# Shaping a minibinder against a Labedella SRPBCC protein

The starting design is a 63-residue minibinder that rests its third helix, with support from its second, against an SRPBCC domain-containing protein from Labedella. All structures and binding outcomes here come from computation, not measurement.

Target: MPDVILTRRLDAPRDLVWRACTDPATFAAWFWPPRLEPRYVLDARVGGSWRVESPVALMAVGGVFAVVSPPELLVYSWRWDGEQEESRVELRLVPARERSTLLELTHTGISTDETAADLRQGWNDYLDRLPAALSERDG

Starting design: SNPEKLYELVKTKTKEEAVKILQDKIIELEKMLKRGEGDKEEVEEYLQFARKLKKKISLSMLN

The binder's Lys52, Lys55 and Lys56 form salt bridges with the target's acidic Glu83, Glu114 and Asp118. Binder Leu59 meets target Trp32 and Met59, while its neighbours hydrogen-bond to target Arg35. Each round mutates the parent, the best design so far.

## Round 1

Q: Do L59I and M61N compromise predicted binding relative to the parent?

A: Yes, severely. Binder Leu59 and Met61 originally touch target Trp32, Met59 and Gln121. Isoleucine and asparagine generally suit helices less well, but the variant cannot be placed reliably, so the cause is uncertain.

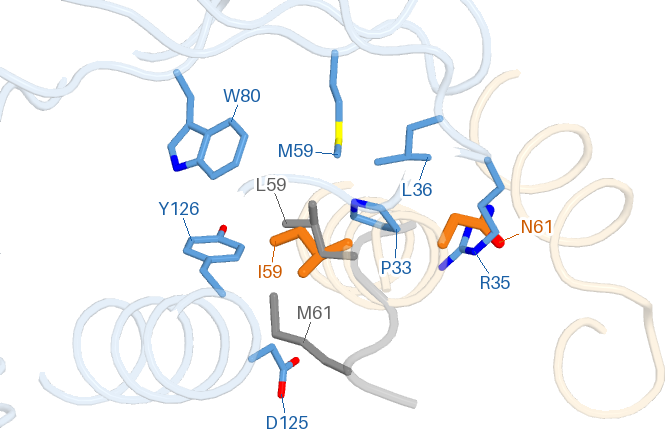
L59I and M61N overlaid on the parent's pose, with old side chains gray, new ones orange, and target residues, including Met59 and Trp80, blue. These views use one predicted model apiece and draw its polar contacts as dashes; only those that persist from model to model count as bonds in the text.

## Round 2

Q: Do S58F and N63K disrupt the modelled association?

A: No, they promote it greatly, and both enter the parent. The pose shifts, and binder position 58 trades a backbone hydrogen bond to target Arg35 for a seat among target Trp32, Ala57, Met59 and Trp80. Binder Lys63, previously a disengaged asparagine, bonds to target Arg35 through its backbone and pairs with target Asp125. Both ring burial and charge pairing plausibly help.

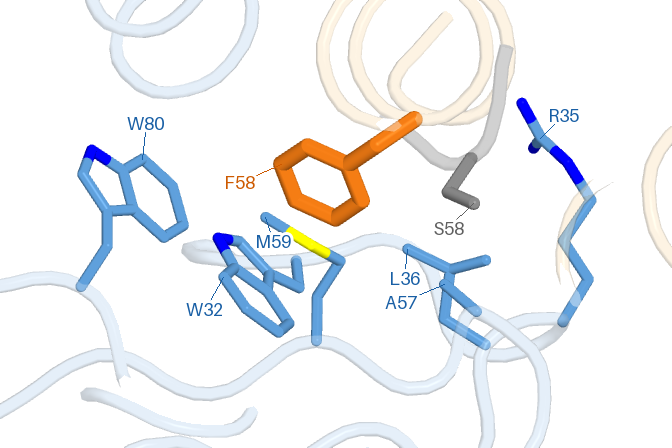
S58F beside target Trp32, Ala57, Met59 and Trp80.

## Round 3

Q: Are K56I and F58L positive, negative or null for predicted affinity?

A: Strongly negative, most likely. Binder Ile56 loses the salt bridge to target Asp118. Binder Leu58 keeps target Met59 and Trp80 and adds Leu36, but gives up Trp32 and Ala57. Either loss could matter.

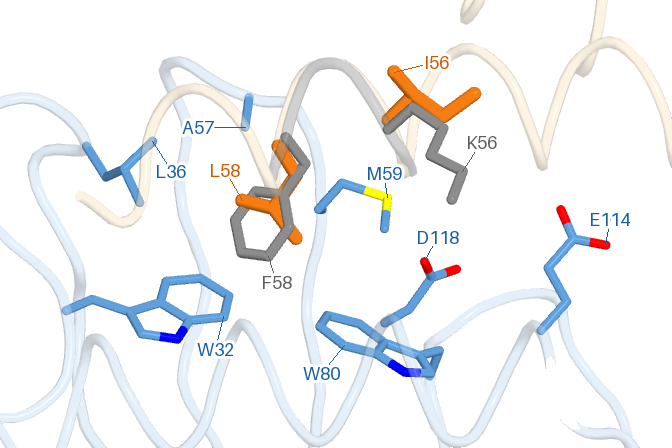
F58L and K56I near target Trp32, Trp80 and Asp118.

## Round 4

Q: Do F58S and K63H improve computed binding?

A: No, they make it much worse. The pose shifts, and binder Ser58 regains its backbone bond to target Arg35 but leaves the target's tryptophans. Binder His63 finds no lasting partner. This essentially undoes round 2.

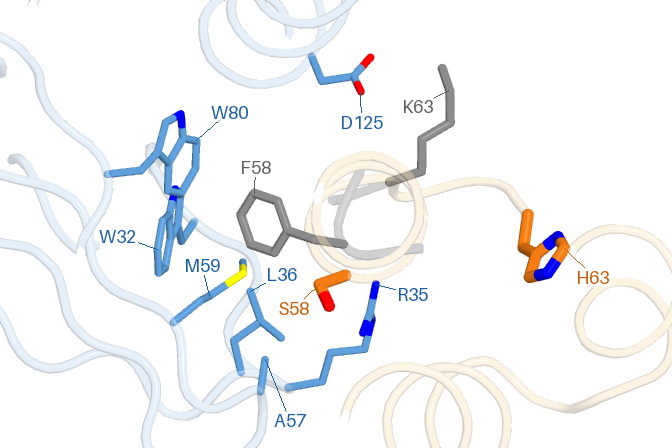
F58S and K63H near target Arg35, Trp80 and Asp125.

## Round 5

Q: Is the K54E, L62F variant expected to lose affinity?

A: Yes, a great deal. Binder Glu54 loses lysine's hydrogen bond to the backbone of target Leu58. Binder Phe62 newly reaches target Pro33 and Leu36 but drops a backbone bond to target Arg129. The added nonpolar contact apparently fails to compensate.

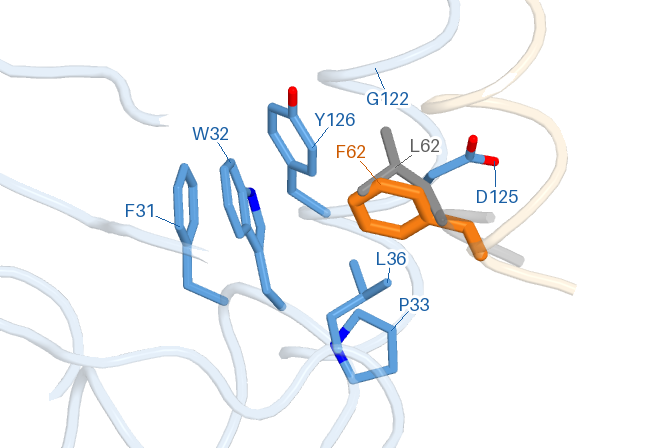
L62F among target Trp32, Pro33, Leu36 and Tyr126.

## Round 6

Q: Can you tell me if K52R and K56P compromise binding?

A: Yes, predicted binding suffers badly. The parent's lysines pair with target Glu114 and Asp118, whereas the variant has no dependable placement. Proline lacks a backbone amide hydrogen and may break the binding helix.

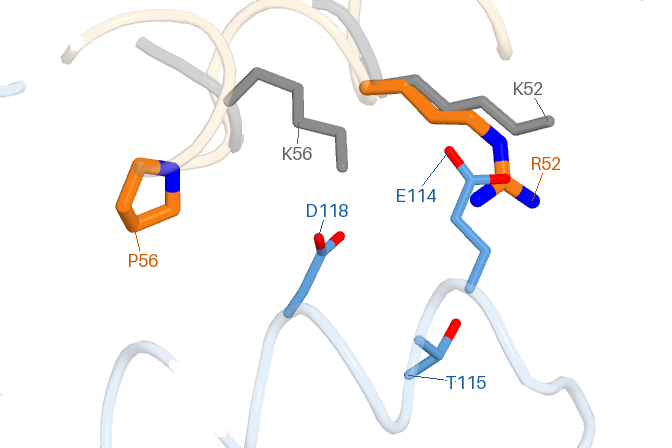
K52R and K56P overlaid on the parent's pose near target Glu114 and Asp118.

## Round 7

Q: Do F58M and L59H compromise modelled binding against the parent?

A: Yes, sharply. Binder Met58 misses target Trp32 and Ala57, and binder His59 exchanges target Gln121 for Trp80. A flexible chain may fill the hydrophobic patch less well than a flat ring.

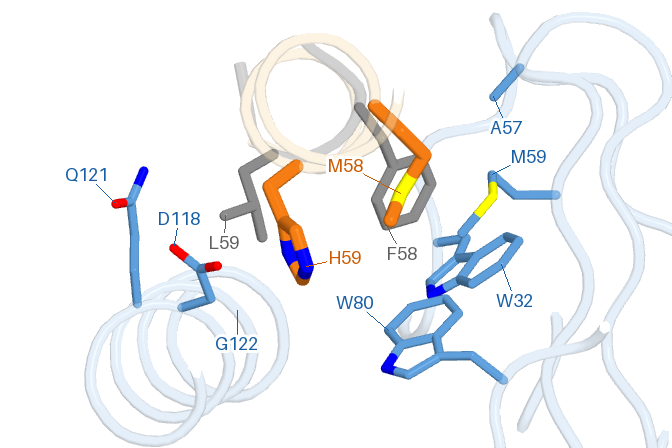
F58M and L59H near target Trp32, Trp80 and Gln121.

## Round 8

Q: Do K55A and F58L disrupt association with the target?

A: Yes, heavy disruption is predicted. Binder Lys55 and Phe58 both lie against target Met59 and Trp80 in the parent. Shrinking both may leave that surface uncovered, though no trustworthy pose is available to show it.

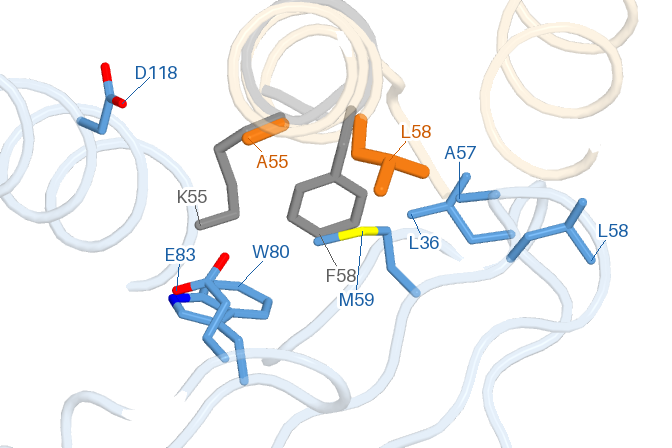
F58L and K55A overlaid on the parent's pose near target Met59, Trp80 and Glu83.

## Round 9

Q: How do K52R and K54W rate for computed affinity: positive, negative or null?

A: Most likely very negative. Binder Arg52 preserves the salt bridge to target Glu114, while binder Trp54 moves a hydrogen bond from the target's Leu58 backbone to Ala57. Suspicion falls on the bulky tryptophan, although it is not tested alone.

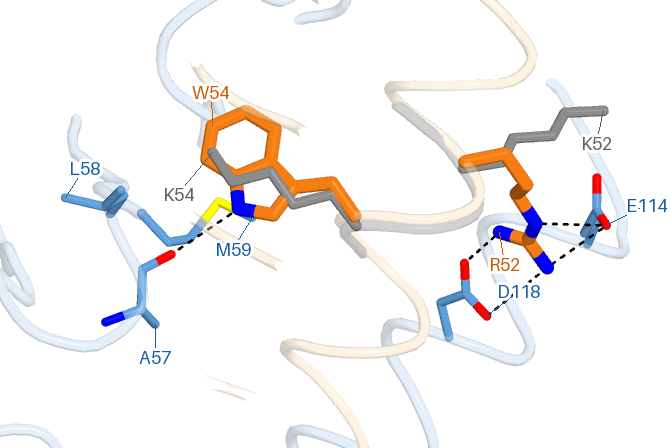
K54W and K52R near target Ala57, Leu58 and Glu114.

## Round 10

Q: Do L59Y and L62Y improve binding?

A: No, predicted binding is far worse. Binder Tyr59 exchanges target Gln121 for Gly122. Binder Tyr62 gains hydrogen bonds to target Trp32 and Tyr126 but loses the backbone bond to Arg129. The larger, more polar rings may fit poorly despite these new bonds.

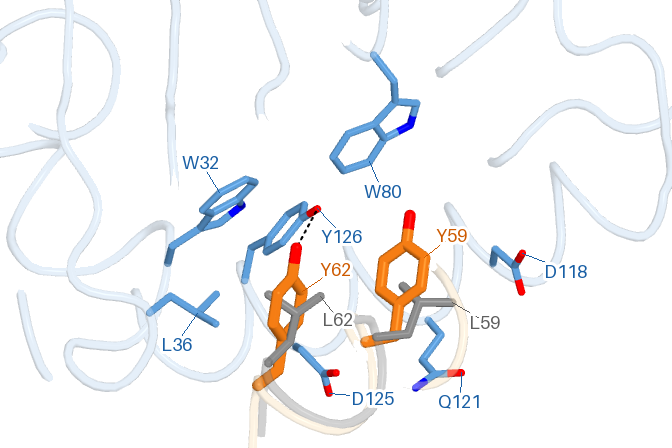
L62Y and L59Y near target Trp32, Asp118 and Tyr126.

## Round 11

Q: Does the M61A, K63E variant lose modelled affinity?

A: Yes, by a wide margin. Binder Ala61 cannot reach target Leu36 and Ala57 as methionine does. Binder Glu63 puts a negative charge beside target Asp125, probably turning attraction into repulsion.

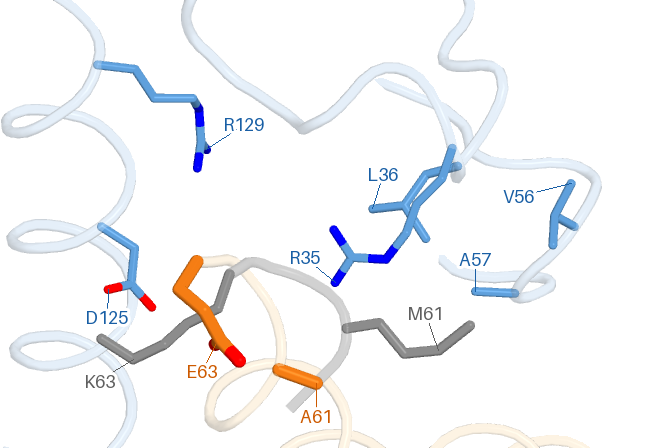
M61A and K63E near target Leu36, Ala57 and Asp125.

## Round 12

Q: Would you say E16K and Q48E compromise binding?

A: No, computed binding is about the same, and the parent stays. Binder position 16 touches target Val56 with either charge, and binder position 48 has no steady partner before or after.

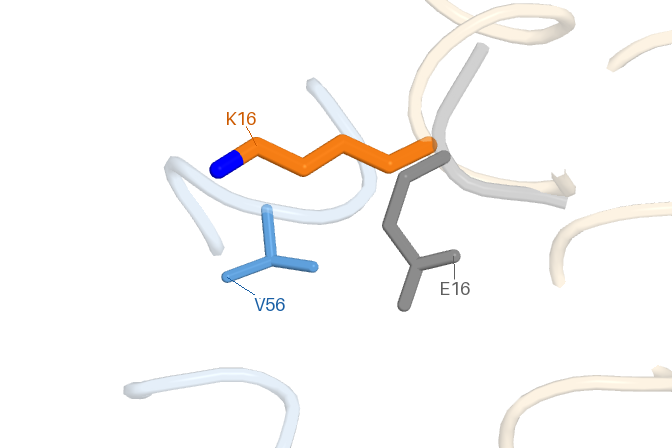
E16K beside target Val56.

## Round 13

Q: Do K20I and K52N compromise binding relative to the parent?

A: No, the prediction roughly matches it, and neither is kept. Binder Ile20 settles more closely against target Leu58. Binder Asn52 loses the salt bridge to target Glu114, but binder Lys56 takes it up, perhaps cushioning the loss.

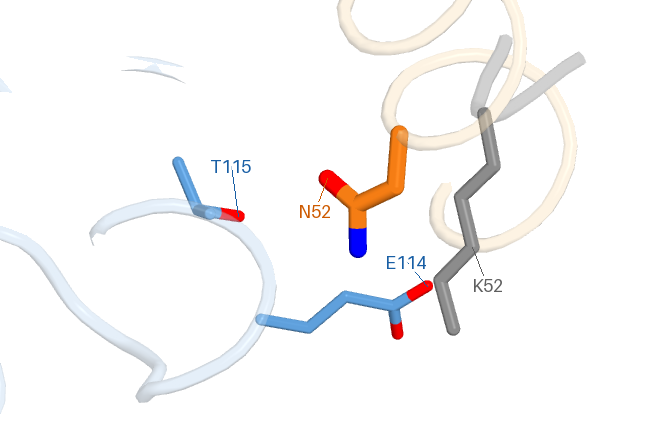
K52N near target Glu114 and Thr115.

## Round 14

Q: Do L59V and L62V disrupt the predicted association?

A: No, it is essentially unaffected, and the parent stands. Binder Val59 retains target Asp118 and Gln121. Binder Val62 trades target Trp32 and Asp125 for Pro33, keeping Tyr126 and the backbone bond to Arg129. Smaller aliphatic side chains seem sufficient here.

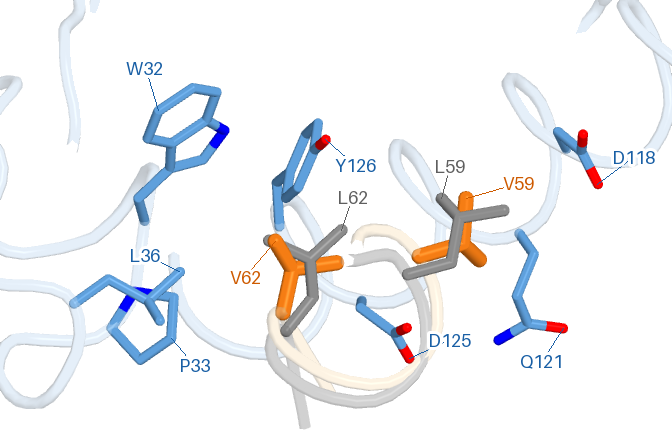
L62V and L59V near target Pro33, Gln121 and Tyr126.

## Round 15

Q: Are R51K and K55M positive, negative or null for expected affinity?

A: Positive, most likely, and both are carried forward. Where binder Arg51 only grazes target Gly82, Lys51 hydrogen-bonds to that backbone and pairs with target Glu83. Binder Met55 gives up lysine's bridge to Glu83, keeps target Met59 and Trp80, and adds Asp118. The pair may divide the work, one handling charge and the other covering nonpolar surface.

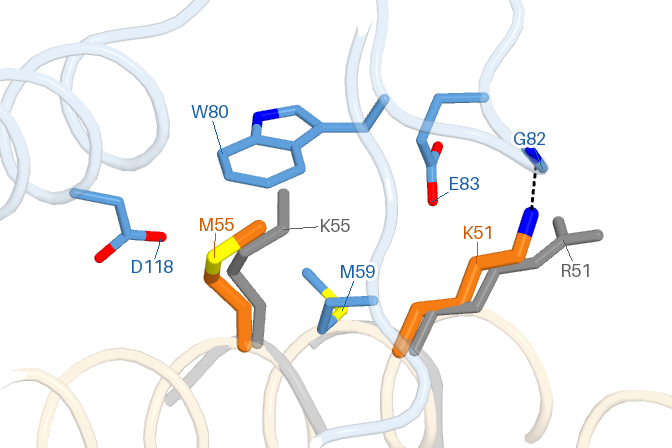
K55M and R51K near target Met59, Trp80, Gly82 and Glu83.

## Round 16

Q: Do E16D and F58L improve modelled binding?

A: No, they make it worse. The shorter binder Asp16 only brushes target Val56, and binder Leu58 again falls short of target Trp32 and Ala57. Lost reach is a plausible cause at both sites.

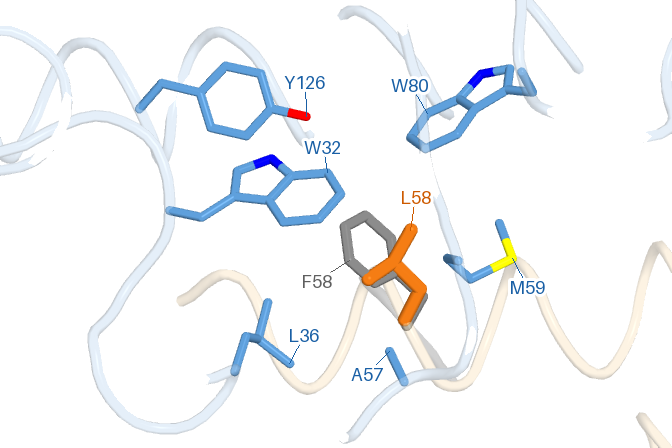
F58L beside target Trp32, Ala57, Met59 and Trp80.

## Round 17

Q: Does the K51L, K56R variant lose affinity?

A: Yes, a large loss is predicted. Binder Leu51 still touches target Gly82 and Glu83, without the hydrogen bond or salt bridge. Binder Arg56 gains a bridge to target Asp118 while binder Lys52 loses its own to target Glu114, apparently a poor exchange overall.

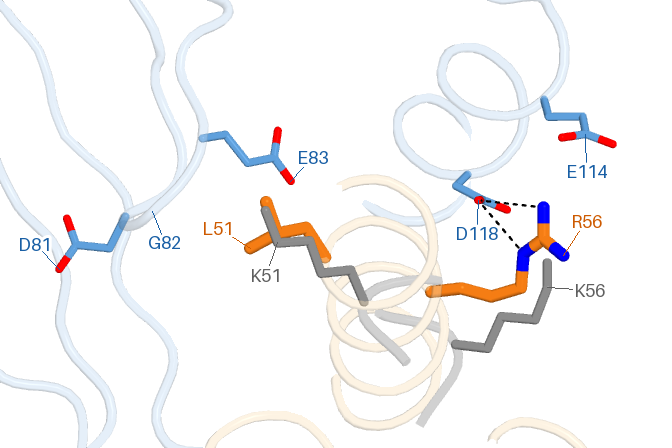
K51L and K56R near target Glu83, Glu114 and Asp118.

## Round 18

Q: Can you tell me whether F58Y and M61Y compromise binding?

A: Yes, computed binding falls steeply. Binder Tyr58 leaves target Trp32 and Ala57 and bonds to the backbone of target Leu58, which binder Lys54 releases. Binder Tyr61 exchanges target Val56 for Met59. The added hydroxyl at position 58 may pull the ring out of place.

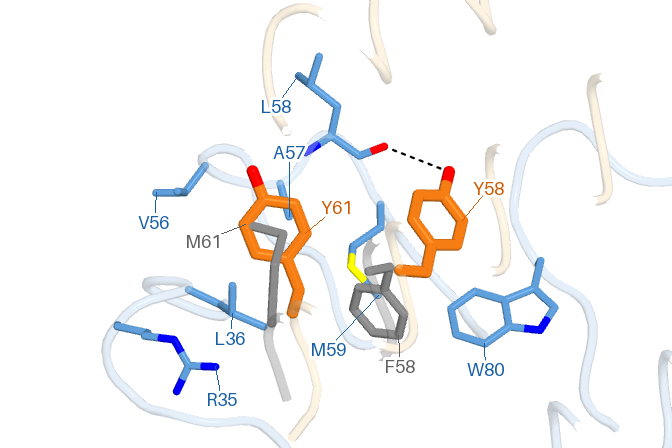
M61Y and F58Y near target Ala57, Leu58, Met59 and Trp80.

## Round 19

Q: Do F58Q and L62P compromise predicted binding relative to the parent?

A: Yes, drastically. The parent's Phe58 and Leu62 both touch target Trp32, while the variant yields no credible pose. A polar amide in the hydrophobic patch and a proline in the helix could each be responsible.

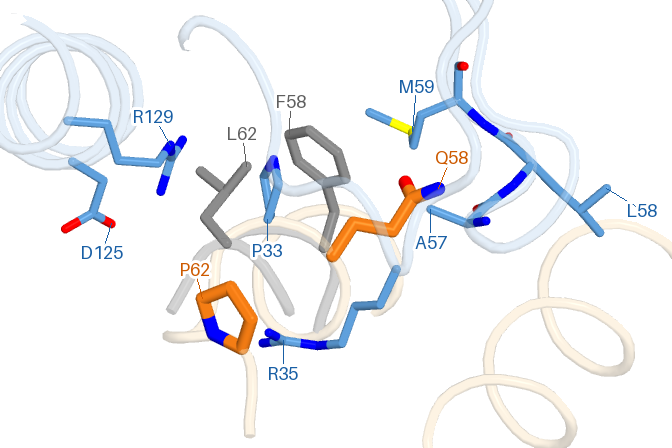
F58Q and L62P overlaid on the parent's pose near target Pro33, Met59 and Arg129.

## The final design

The best design comes from round 15 and carries R51K, K55M, S58F and N63K. It is predicted to bind far better than the start, with a confidently modelled interface.

Final design: SNPEKLYELVKTKTKEEAVKILQDKIIELEKMLKRGEGDKEEVEEYLQFAKKLKMKIFLSMLK

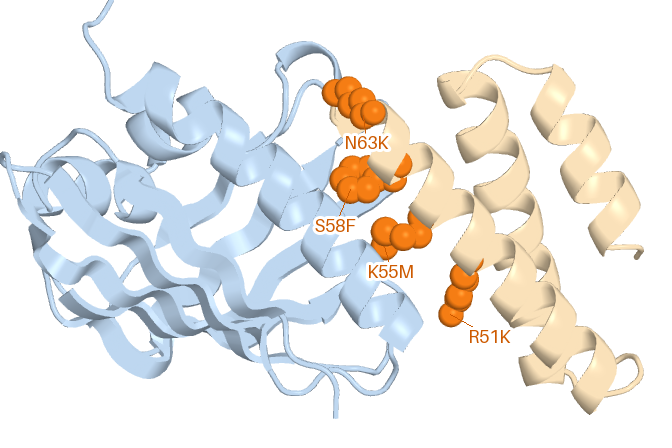
The final complex, with the target pale blue, the binder pale orange, and side chains that differ from the start as orange spheres.

## What this target wants

Because mutations come in pairs, individual preferences are inferred. The predictions favor phenylalanine at binder position 58, spanning target Trp32, Ala57, Met59 and Trp80; every variant replacing it fares worse. Around it, they favor nonpolar binder residues: Met55, Met61, and leucine or valine at 59 and 62.

At the edges, they favor binder Lys51 against target Gly82 and Glu83, Lys54 bonded to the backbone of target Leu58, and a lysine within reach of target Glu114. Binder Lys63 may complement target Asp125, although that pairing is not a steady feature of the final interface.

The predictions disfavor proline in the binder's third helix, aromatic rings at its positions 54, 59, 61 and 62, and an acidic side chain facing target Asp125.